The surface that the binder covers on its target, Lipoprotein, has two parts. One is a leucine-rich helix near the N-terminus, with lysines at one end. The other is a largely nonpolar patch where loops meet two further helices, bordered by charged residues. A minibinder of 63 residues lies across both with its two helices.

Target sequence: MRTMKKNGLKVGLLGLVFFLSNCGAYNFSGADIGTAQSFQVNFFQNYADQTPGSVIVPGLGRDFTLALQDMINNLTSLSLTGSNGDLLYEGEIVGYKIVPMTATSDQRTSQNRLTMTVNVRFYNTTKEDADFEKRFSFFYDFDAAAPLPSIQAAAHEEIFERLTQDIFNASLGNW

Starting binder sequence: PEPEIIQVIITIIQVIALEILLEISDDGEEREIIKKMLKDYIRRLKQAILFLKMAIREEEHHQ

The two are predicted to dock like this:
């Protein structure tokens, strides 16, 4: 029977974890937060209800605002604040439309495209030349026979993930 | 996307090491500390995977 000191193995495993984390500033993530410590996301008002093909969705602004907060929170060490954030995201939802994506002559394979567009203003108080204003847009295609309520949760999951990723990349990505 | 792949691999190794550490630990207080560390490193793994996903998406431009 081989005897092994549990304390030696524990120290070795803990050392491995620490070594891989610490000596490797080289295992750095892609978030470029510099000296920033906090971020703020102002509420995104929904102004996307004024044109043909536009859909009114109660709570869309709140849901998107929370999704953006979650994305930044998950990908950075920044603290969310309600005021005086080192980083500020704000803007508006400016499009939420369903447009037919008609297939060819047989029409039985028609799809609809839900497109959401947001206008985003980003400010970095620690670095003035990082500020921008930009529109971000993405879509979700679904069967033309499917009613919007039946697919809306899946559509929002995909659209919000892509929009918030694109916003993160534009603001804090450095690729 | 080599830096992001390397980060994912490193974080996986860290999670595995913490799982082994938890398995060999008998002390309840020690186990609670290890569980908190494990939760944190799983979160770091999710973060590393998301960065890899974004890096792969950026690479698609070059096609």
């Amino acid at each position: 029977m081989r005897t092994m000191k549990k304390n030696g193995l524990k120290v070795g495993l803990l050392g491995l974890v620490f070594f891989l984390s610490n000596c490797g500033a080289y295992n750095f993530s892609g978030a470029d937060i510099g000296t920033a410590q906090s971020f703020q996301v102002n509420f995104f008002q929904n102004y996307a209800d004024q044109t043909p093909g536009s859909v009114i969705v109660p709570g869309l602004g709140r849901d998107f605002t929370l999704a953006l907060q979650d994305m930044i929170n998950n990908l950075t060490s920044l603290s969310l604040t309600g005021s005086n954030g080192d980083l500020l995201y704000e803007g508006e939802i400016v499009g939420y439309k369903i447009v037919p994506m008609t297939a060819t002559s047989d029409q039985r394979t028609s799809q609809n495209r839900l497109t959401m567009t947001v206008n985003v203003r980003f400010y970095n108080t620690t670095k003035e030349d990082a500020d921008f204003e930009k529109r971000f847009s993405f879509f979700y295609d679904f069967d033309a026979a499917a009613p919007l309520p039946s697919i809306q949760a899946a559509a929002h999951e995909e659209i919000f993930e892509r929009l918030t990723q694109d916003i993160f990349n534009a603001s804090l990505g450095n690729w | 996307p080599e830096p992001e792949i390397i980060q994912v691999i490193i974080t996986i190794i860290q999670v595995i090491a913490l799982e082994i550490l938890l398995e060999i630990s008998d002390d309840g207080e020690e186990r609670e500390i290890i569980k908190k560390m494990l939760k944190d490193y799983i979160r770091r793994l999710k973060q590393a995977i998301l960065f890899l996903k974004m890096a792969i998406r950026e690479e698609e431009h070059h096609q």

At the outset, binder helix 1 runs along target Leu13, Val17 and Leu20, while helix 2 reaches the patch around target Leu75, Phe168 and Trp175. All structures and binding outcomes here are computational predictions, not measurements. Each step makes replacements in the best design so far, called the template, and is compared with it.

## Step 1: Q14F/Y41M

Q14F/Y41M is predicted to weaken binding. In the template, binder Gln14 and Tyr41 both rest against target Val17 and hydrogen-bond to Ser21, and Gln14 also bonds to the Val17 backbone. Phenylalanine and methionine cannot reproduce this network, which may explain the loss, although the variant cannot be placed reliably on the target.

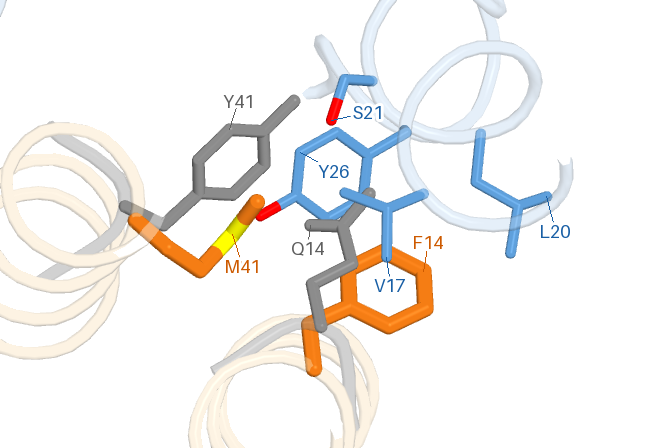
Q14F/Y41M beside target Val17, Leu20 and Ser21, with old side chains in gray, new ones in orange and target residues in blue. Dashes in these pictures mark polar contacts in a single prediction; the discussion ignores those that don't recur across predictions.

## Step 2: R43L/Q47I/F51L

With R43L/Q47I/F51L, predicted binding is improved, and the variant becomes the template. Binder Arg43 has no stable partner, whereas Leu43 lies against target Leu75, Thr76 and Ser77. Ile47 gives up the glutamine's hydrogen bonds to the backbone of target Asn74 and Leu75, but fills the pocket formed by Phe28, Gly30, Ala31, Leu75, Phe168 and Trp175. It thus takes over the contacts of binder Phe51, whose smaller successor touches target Phe28 and Trp175.

The binder also shifts, bringing its Gln7 and Arg44 onto target Phe28 and drawing its Leu50 away from target Leu75. Better nonpolar burial is a plausible cause of the gain, but the three replacements cannot be separated.

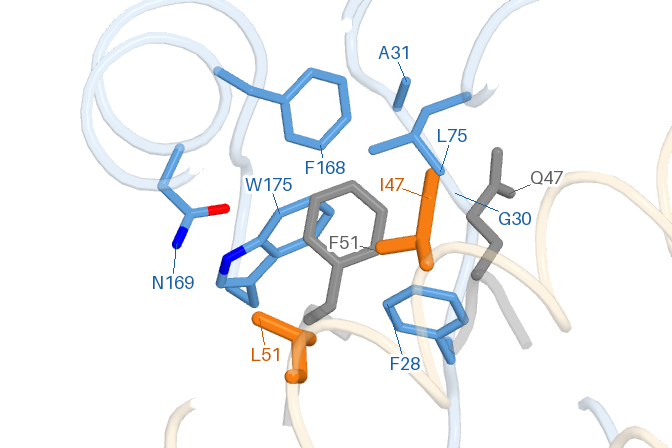
Q47I and F51L among target Phe28, Leu75, Phe168 and Trp175.

## Step 3: D40E/R44H

The predicted effect of D40E/R44H is negative. Binder Arg44 contacts target Phe28 and Ser29 and hydrogen-bonds to the Phe28 backbone, while the shorter histidine only grazes this loop. Neither acid at binder position 40 makes a lasting contact. Farther away, binder Arg57 loses a salt bridge to target Glu161. The looser hold on the loop probably contributes to the decline.

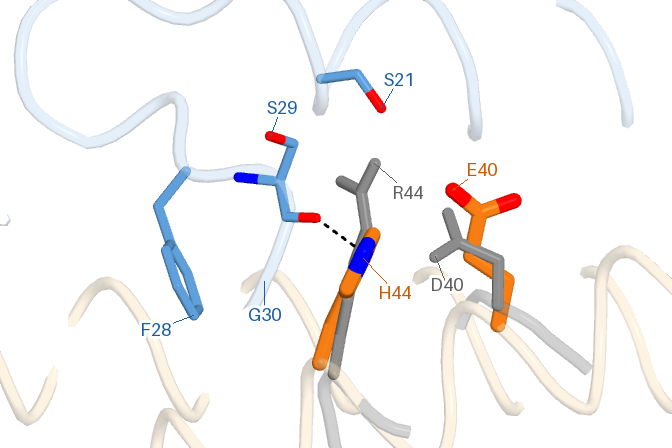
R44H and D40E near target Ser21, Phe28, Ser29 and Gly30.

## Step 4: L18M/L43V

The modelled interaction gets weaker with L18M/L43V. In the template, binder Leu18 meets target Val17, and binder Leu43 spans target Leu75 to Ser77. Both replacements remain nonpolar, so shape may matter: valine is shorter than leucine and less suited to a helix, and methionine is more flexible. There is no dependable model of the complex to confirm this.

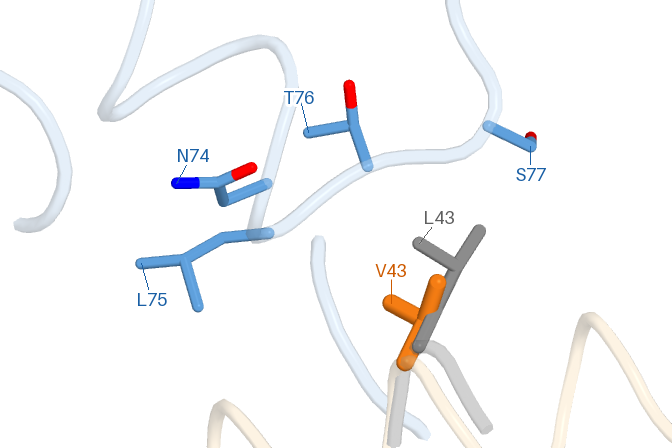
L43V beside target Asn74, Leu75, Thr76 and Ser77.

## Step 5: Q7V/A17Y

Q7V/A17Y is predicted to weaken binding greatly. Binder Gln7 lies on target Phe28, and binder Ala17 just brushes target Leu13, Leu16 and Val17. A tyrosine may be too large for this gap between helices, and valine may fall short of Phe28, but the variant's position on the target is uncertain.

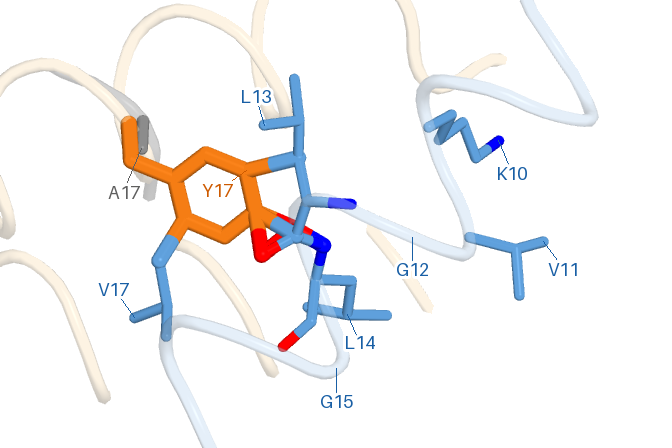
A17Y facing the target helix from Lys10 to Val17.

## Step 6: D40E/L50M

D40E/L50M is predicted to strengthen binding greatly, and both replacements are carried forward. Binder Leu50 contacts target Gln165 and Phe168; the longer, flexible methionine keeps both and also reaches Leu75. Binder Glu40 gains only a glancing contact with target Ser29. Fuller coverage of the nonpolar patch seems the likelier explanation, although L50M is not tested alone.

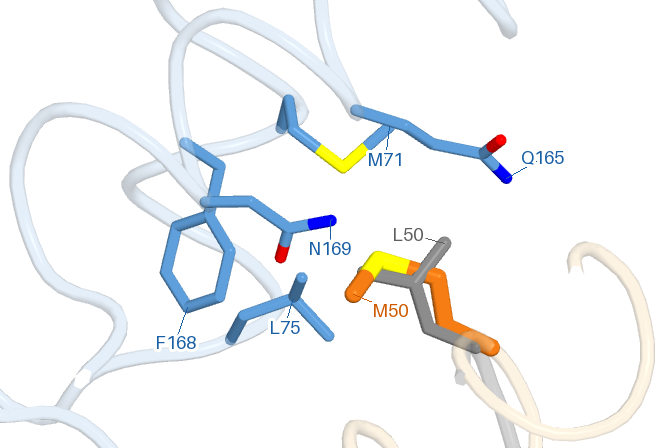
L50M among target Met71, Leu75, Gln165 and Phe168.

## Step 7: P3K/R57Y

For P3K/R57Y the predicted effect is positive, and the pair joins the template. Binder Lys3 settles against target Tyr26, which the proline scarcely reaches. Binder Arg57 hydrogen-bonds to target Gln165 but sits close to the like-charged Arg162. Tyrosine instead contacts target Phe138, and binder Met54 now meets target Arg162. Relief of repulsion and new packing against aromatic rings may both contribute.

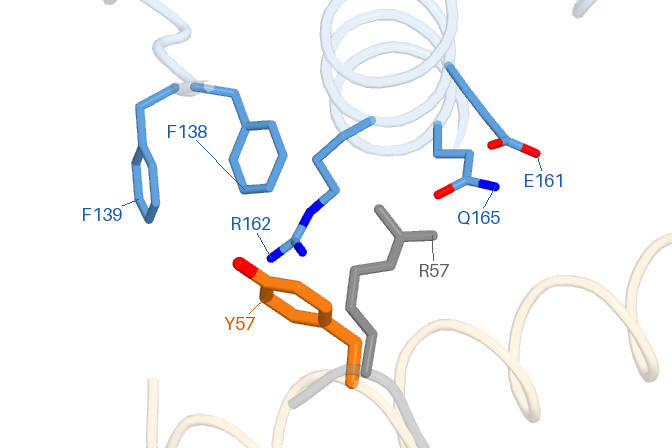
R57Y near target Phe138, Glu161, Arg162 and Gln165.

## Step 8: L43R/I47Q

Predicted binding is sharply reduced by L43R/I47Q. These starting residues displace the leucine covering target Leu75 to Ser77 and the isoleucine in the pocket, and no reliable binding arrangement emerges. In the starting binder, Phe51 occupies much of that pocket. With leucine now at position 51, the reversal may leave nothing to fill it.

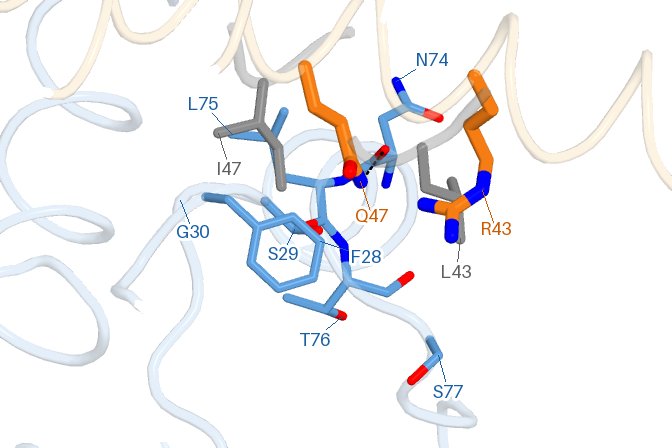
I47Q and L43R between target Phe28 to Gly30 and Asn74 to Ser77.

## Step 9: Y41N/L43N/I47Y

Y41N/L43N/I47Y makes the modelled interaction much weaker. Binder Asn41 loses the tyrosine's contacts with target Val17 and Ser21. Binder Asn43 gains a hydrogen bond to target Ser77, and Tyr47 gains one to target Asn169 while losing Trp175. The new bonds apparently do not repay the lost contacts and the cost of burying polar groups on a nonpolar surface.

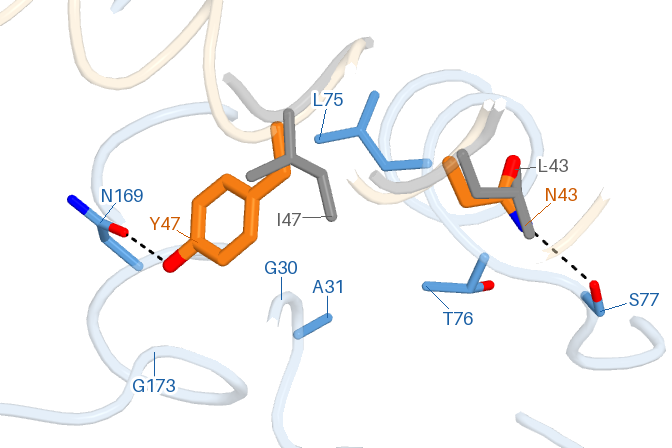
I47Y and L43N with target Ala31, Leu75, Ser77 and Asn169.

## Step 10: K3M/L21N

The predicted effect of K3M/L21N is strongly negative. Binder Lys3 contacts target Tyr26, and binder Leu21 lies against target Lys10 and Leu13. The new contacts cannot be assigned with confidence, but asparagine is polar and a poor helix former, so it may disrupt the packing between the helices.

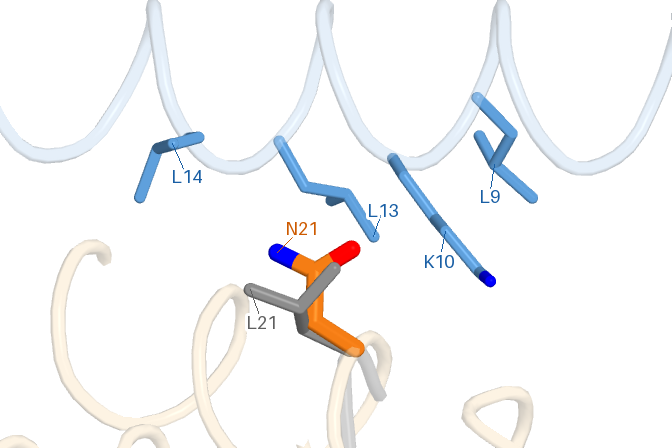
L21N, overlaid on the template's pose, beside target Leu9, Lys10, Leu13 and Leu14.

## Step 11: Y41I/L43H/K46I

With Y41I/L43H/K46I, predicted binding is much reduced. Isoleucine cannot make the hydrogen bond from binder Tyr41 to target Ser21, and histidine substitutes a polar ring for the leucine beside target Leu75. Binder Lys46 only skims target Asn74 and Leu75, so it has less contact to lose. Without a trustworthy structure, the share of each replacement is unknown.

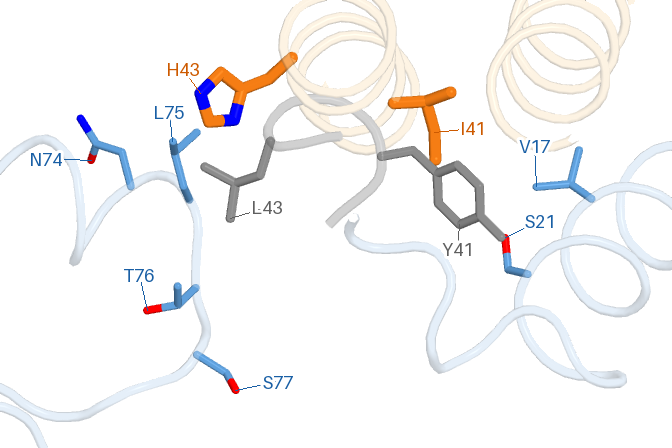
L43H and Y41I with target Val17, Ser21 and Leu75 to Ser77.

## Step 12: A17K/L43N

A17K/L43N is predicted to weaken binding substantially. It puts a long, charged side chain where binder Ala17 faces the nonpolar target Leu13, Leu16 and Val17, and a polar one where binder Leu43 covers target Leu75. Either mismatch could be responsible, and the complex is too uncertain to distinguish them.

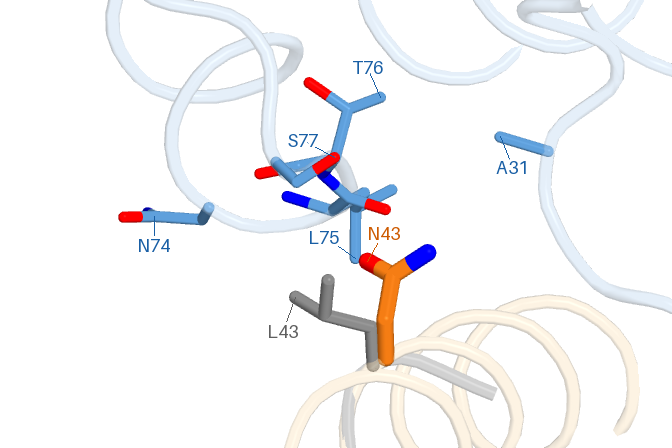
L43N, superimposed on the template's pose, near target Ala31 and Asn74 to Ser77.

## Step 13: I47W/L51F

The modelled interaction gets far weaker with I47W/L51F. Binder Trp47 keeps the isoleucine's partners and adds a hydrogen bond to the backbone of target Leu75, while Phe51 reaches target Tyr26 and Phe28 as well as Trp175. However, binder Leu43, Arg44 and Met50 lose contact with target Ser77, Ser29 and Leu75, respectively. The larger rings may gain their own contacts by levering their neighbours away.

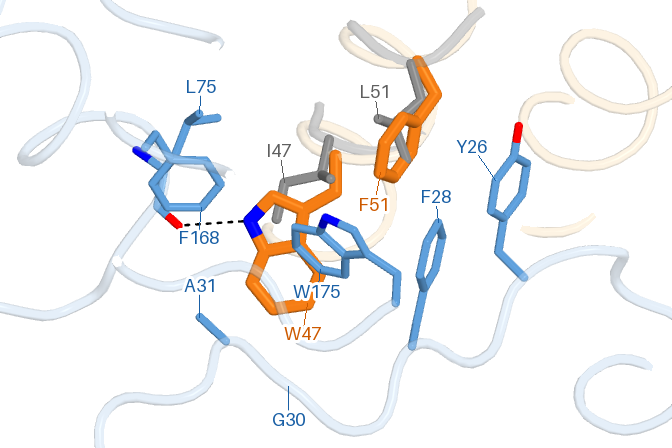
I47W/L51F among target Tyr26, Phe28, Leu75, Phe168 and Trp175.

## Step 14: A17L/L43F

A17L/L43F has a large negative predicted effect. Binder Leu17 meets target Leu16 and Val17 more fully than alanine does, but Phe43 abandons target Leu75, Thr76 and Ser77 for Asn74. The ring may fit this stretch poorly, and added bulk at position 17 may carry its own cost.

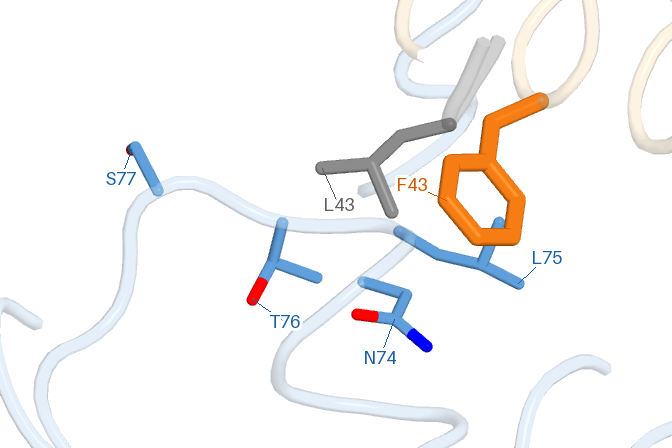
L43F alongside target Asn74 to Ser77.

## Step 15: L51Q/Y57R

Predicted binding is greatly reduced by L51Q/Y57R. Binder Gln51 stays against target Trp175 and adds a hydrogen bond to Asn169, but brings an amide to a nonpolar site. Binder Arg57 exchanges target Phe138 for a salt bridge with Glu161 and a hydrogen bond to Gln165, and again approaches Arg162, with which binder Met54 loses contact. Repulsion and poorer nonpolar packing plausibly outweigh the added polar bonds.

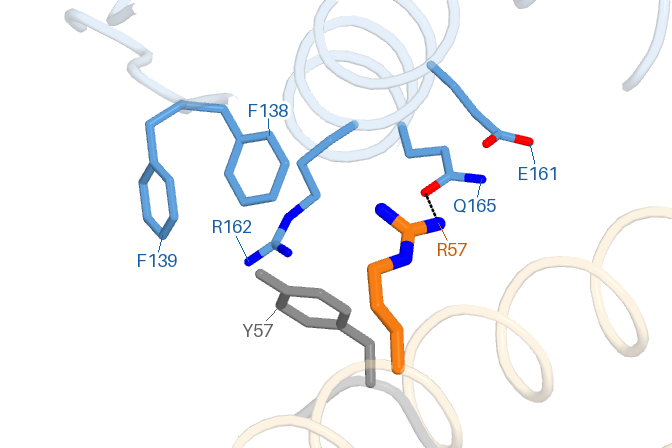
Y57R with target Phe138, Glu161, Arg162 and Gln165.

## Step 16: Q7R/S25E

Q7R/S25E leaves predicted binding essentially unchanged, and the template is retained. Binder Arg7 keeps target Phe28 but loses Tyr26. Binder Glu25 forms a salt bridge with target Lys10, which the serine hardly touches, while binder Glu30 loses its own bridge to that lysine. One ion pair appears simply to substitute for another.

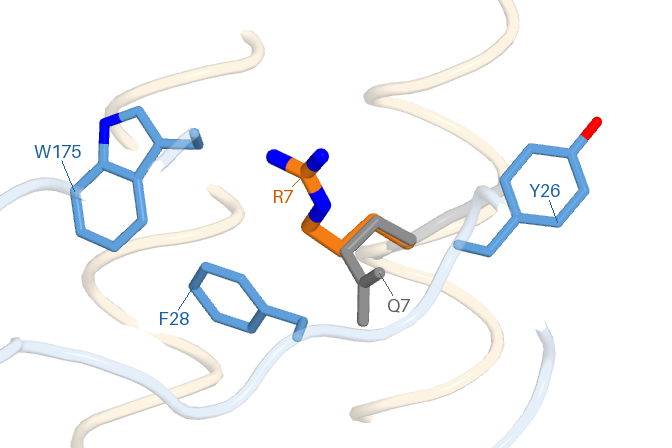
Q7R near target Tyr26, Phe28 and Trp175.

## Step 17: D26W/K46E

D26W/K46E is predicted to weaken binding severely. Tryptophan removes the salt bridge between binder Asp26 and target Lys6, and K46E reverses a charge at the edge of target Asn74 and Leu75. The lost ion pair may matter, but the variant has no well-defined placement from which to judge.

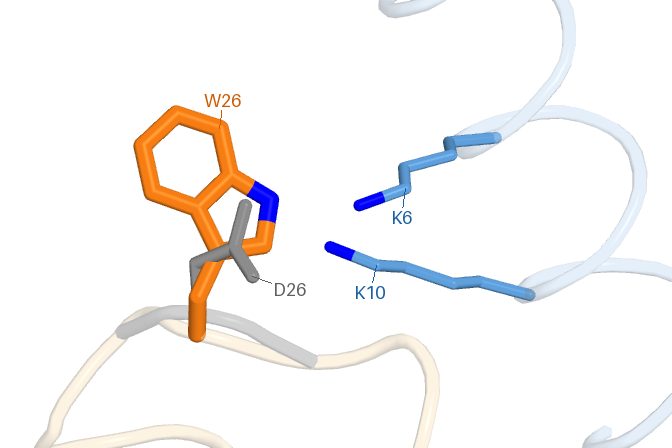
D26W, laid onto the template's pose, beside target Lys6 and Lys10.

## The resulting design and what the target favors

The best design combines steps 2, 6 and 7, giving P3K/D40E/R43L/Q47I/L50M/F51L/R57Y. Its predicted binding is much stronger than that of the starting binder, and its interface is modelled with confidence.

Final binder sequence: PEKEIIQVIITIIQVIALEILLEISDDGEEREIIKKMLKEYILRLKIAIMLLKMAIYEEEHHQ

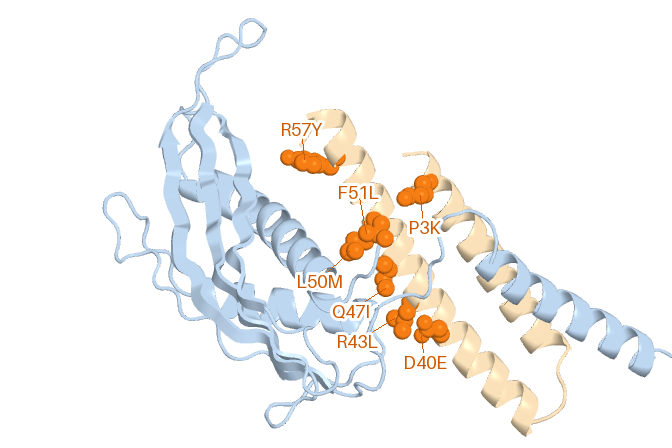
The final complex, with the target in pale blue, the binder in pale orange and side chains that differ from the start as orange spheres.

On the patch around target Leu75, Phe168 and Trp175, the predictions favor medium-sized nonpolar side chains: leucine at binder position 43, isoleucine at 47, methionine at 50 and leucine at 51. Around it they favor binder Arg44 on the backbone of target Phe28, Lys3 against target Tyr26, and an uncharged Tyr57 against target Phe138. Along the target's N-terminal helix, they favor keeping the binder's small Ala17 and nonpolar Leu18 and Leu21, with Gln14 and Tyr41 hydrogen-bonded to target Ser21, and Asp26 and Glu30 paired with target Lys6 and Lys10.

Because the replacements come in groups, these preferences remain inferences. Taken together, the predictions argue against polar or bulky aromatic residues at binder positions 43 and 47, a larger residue at 17, and a positive charge beside target Arg162. They favor a close nonpolar fit on the patch over extra hydrogen bonds gained at its expense.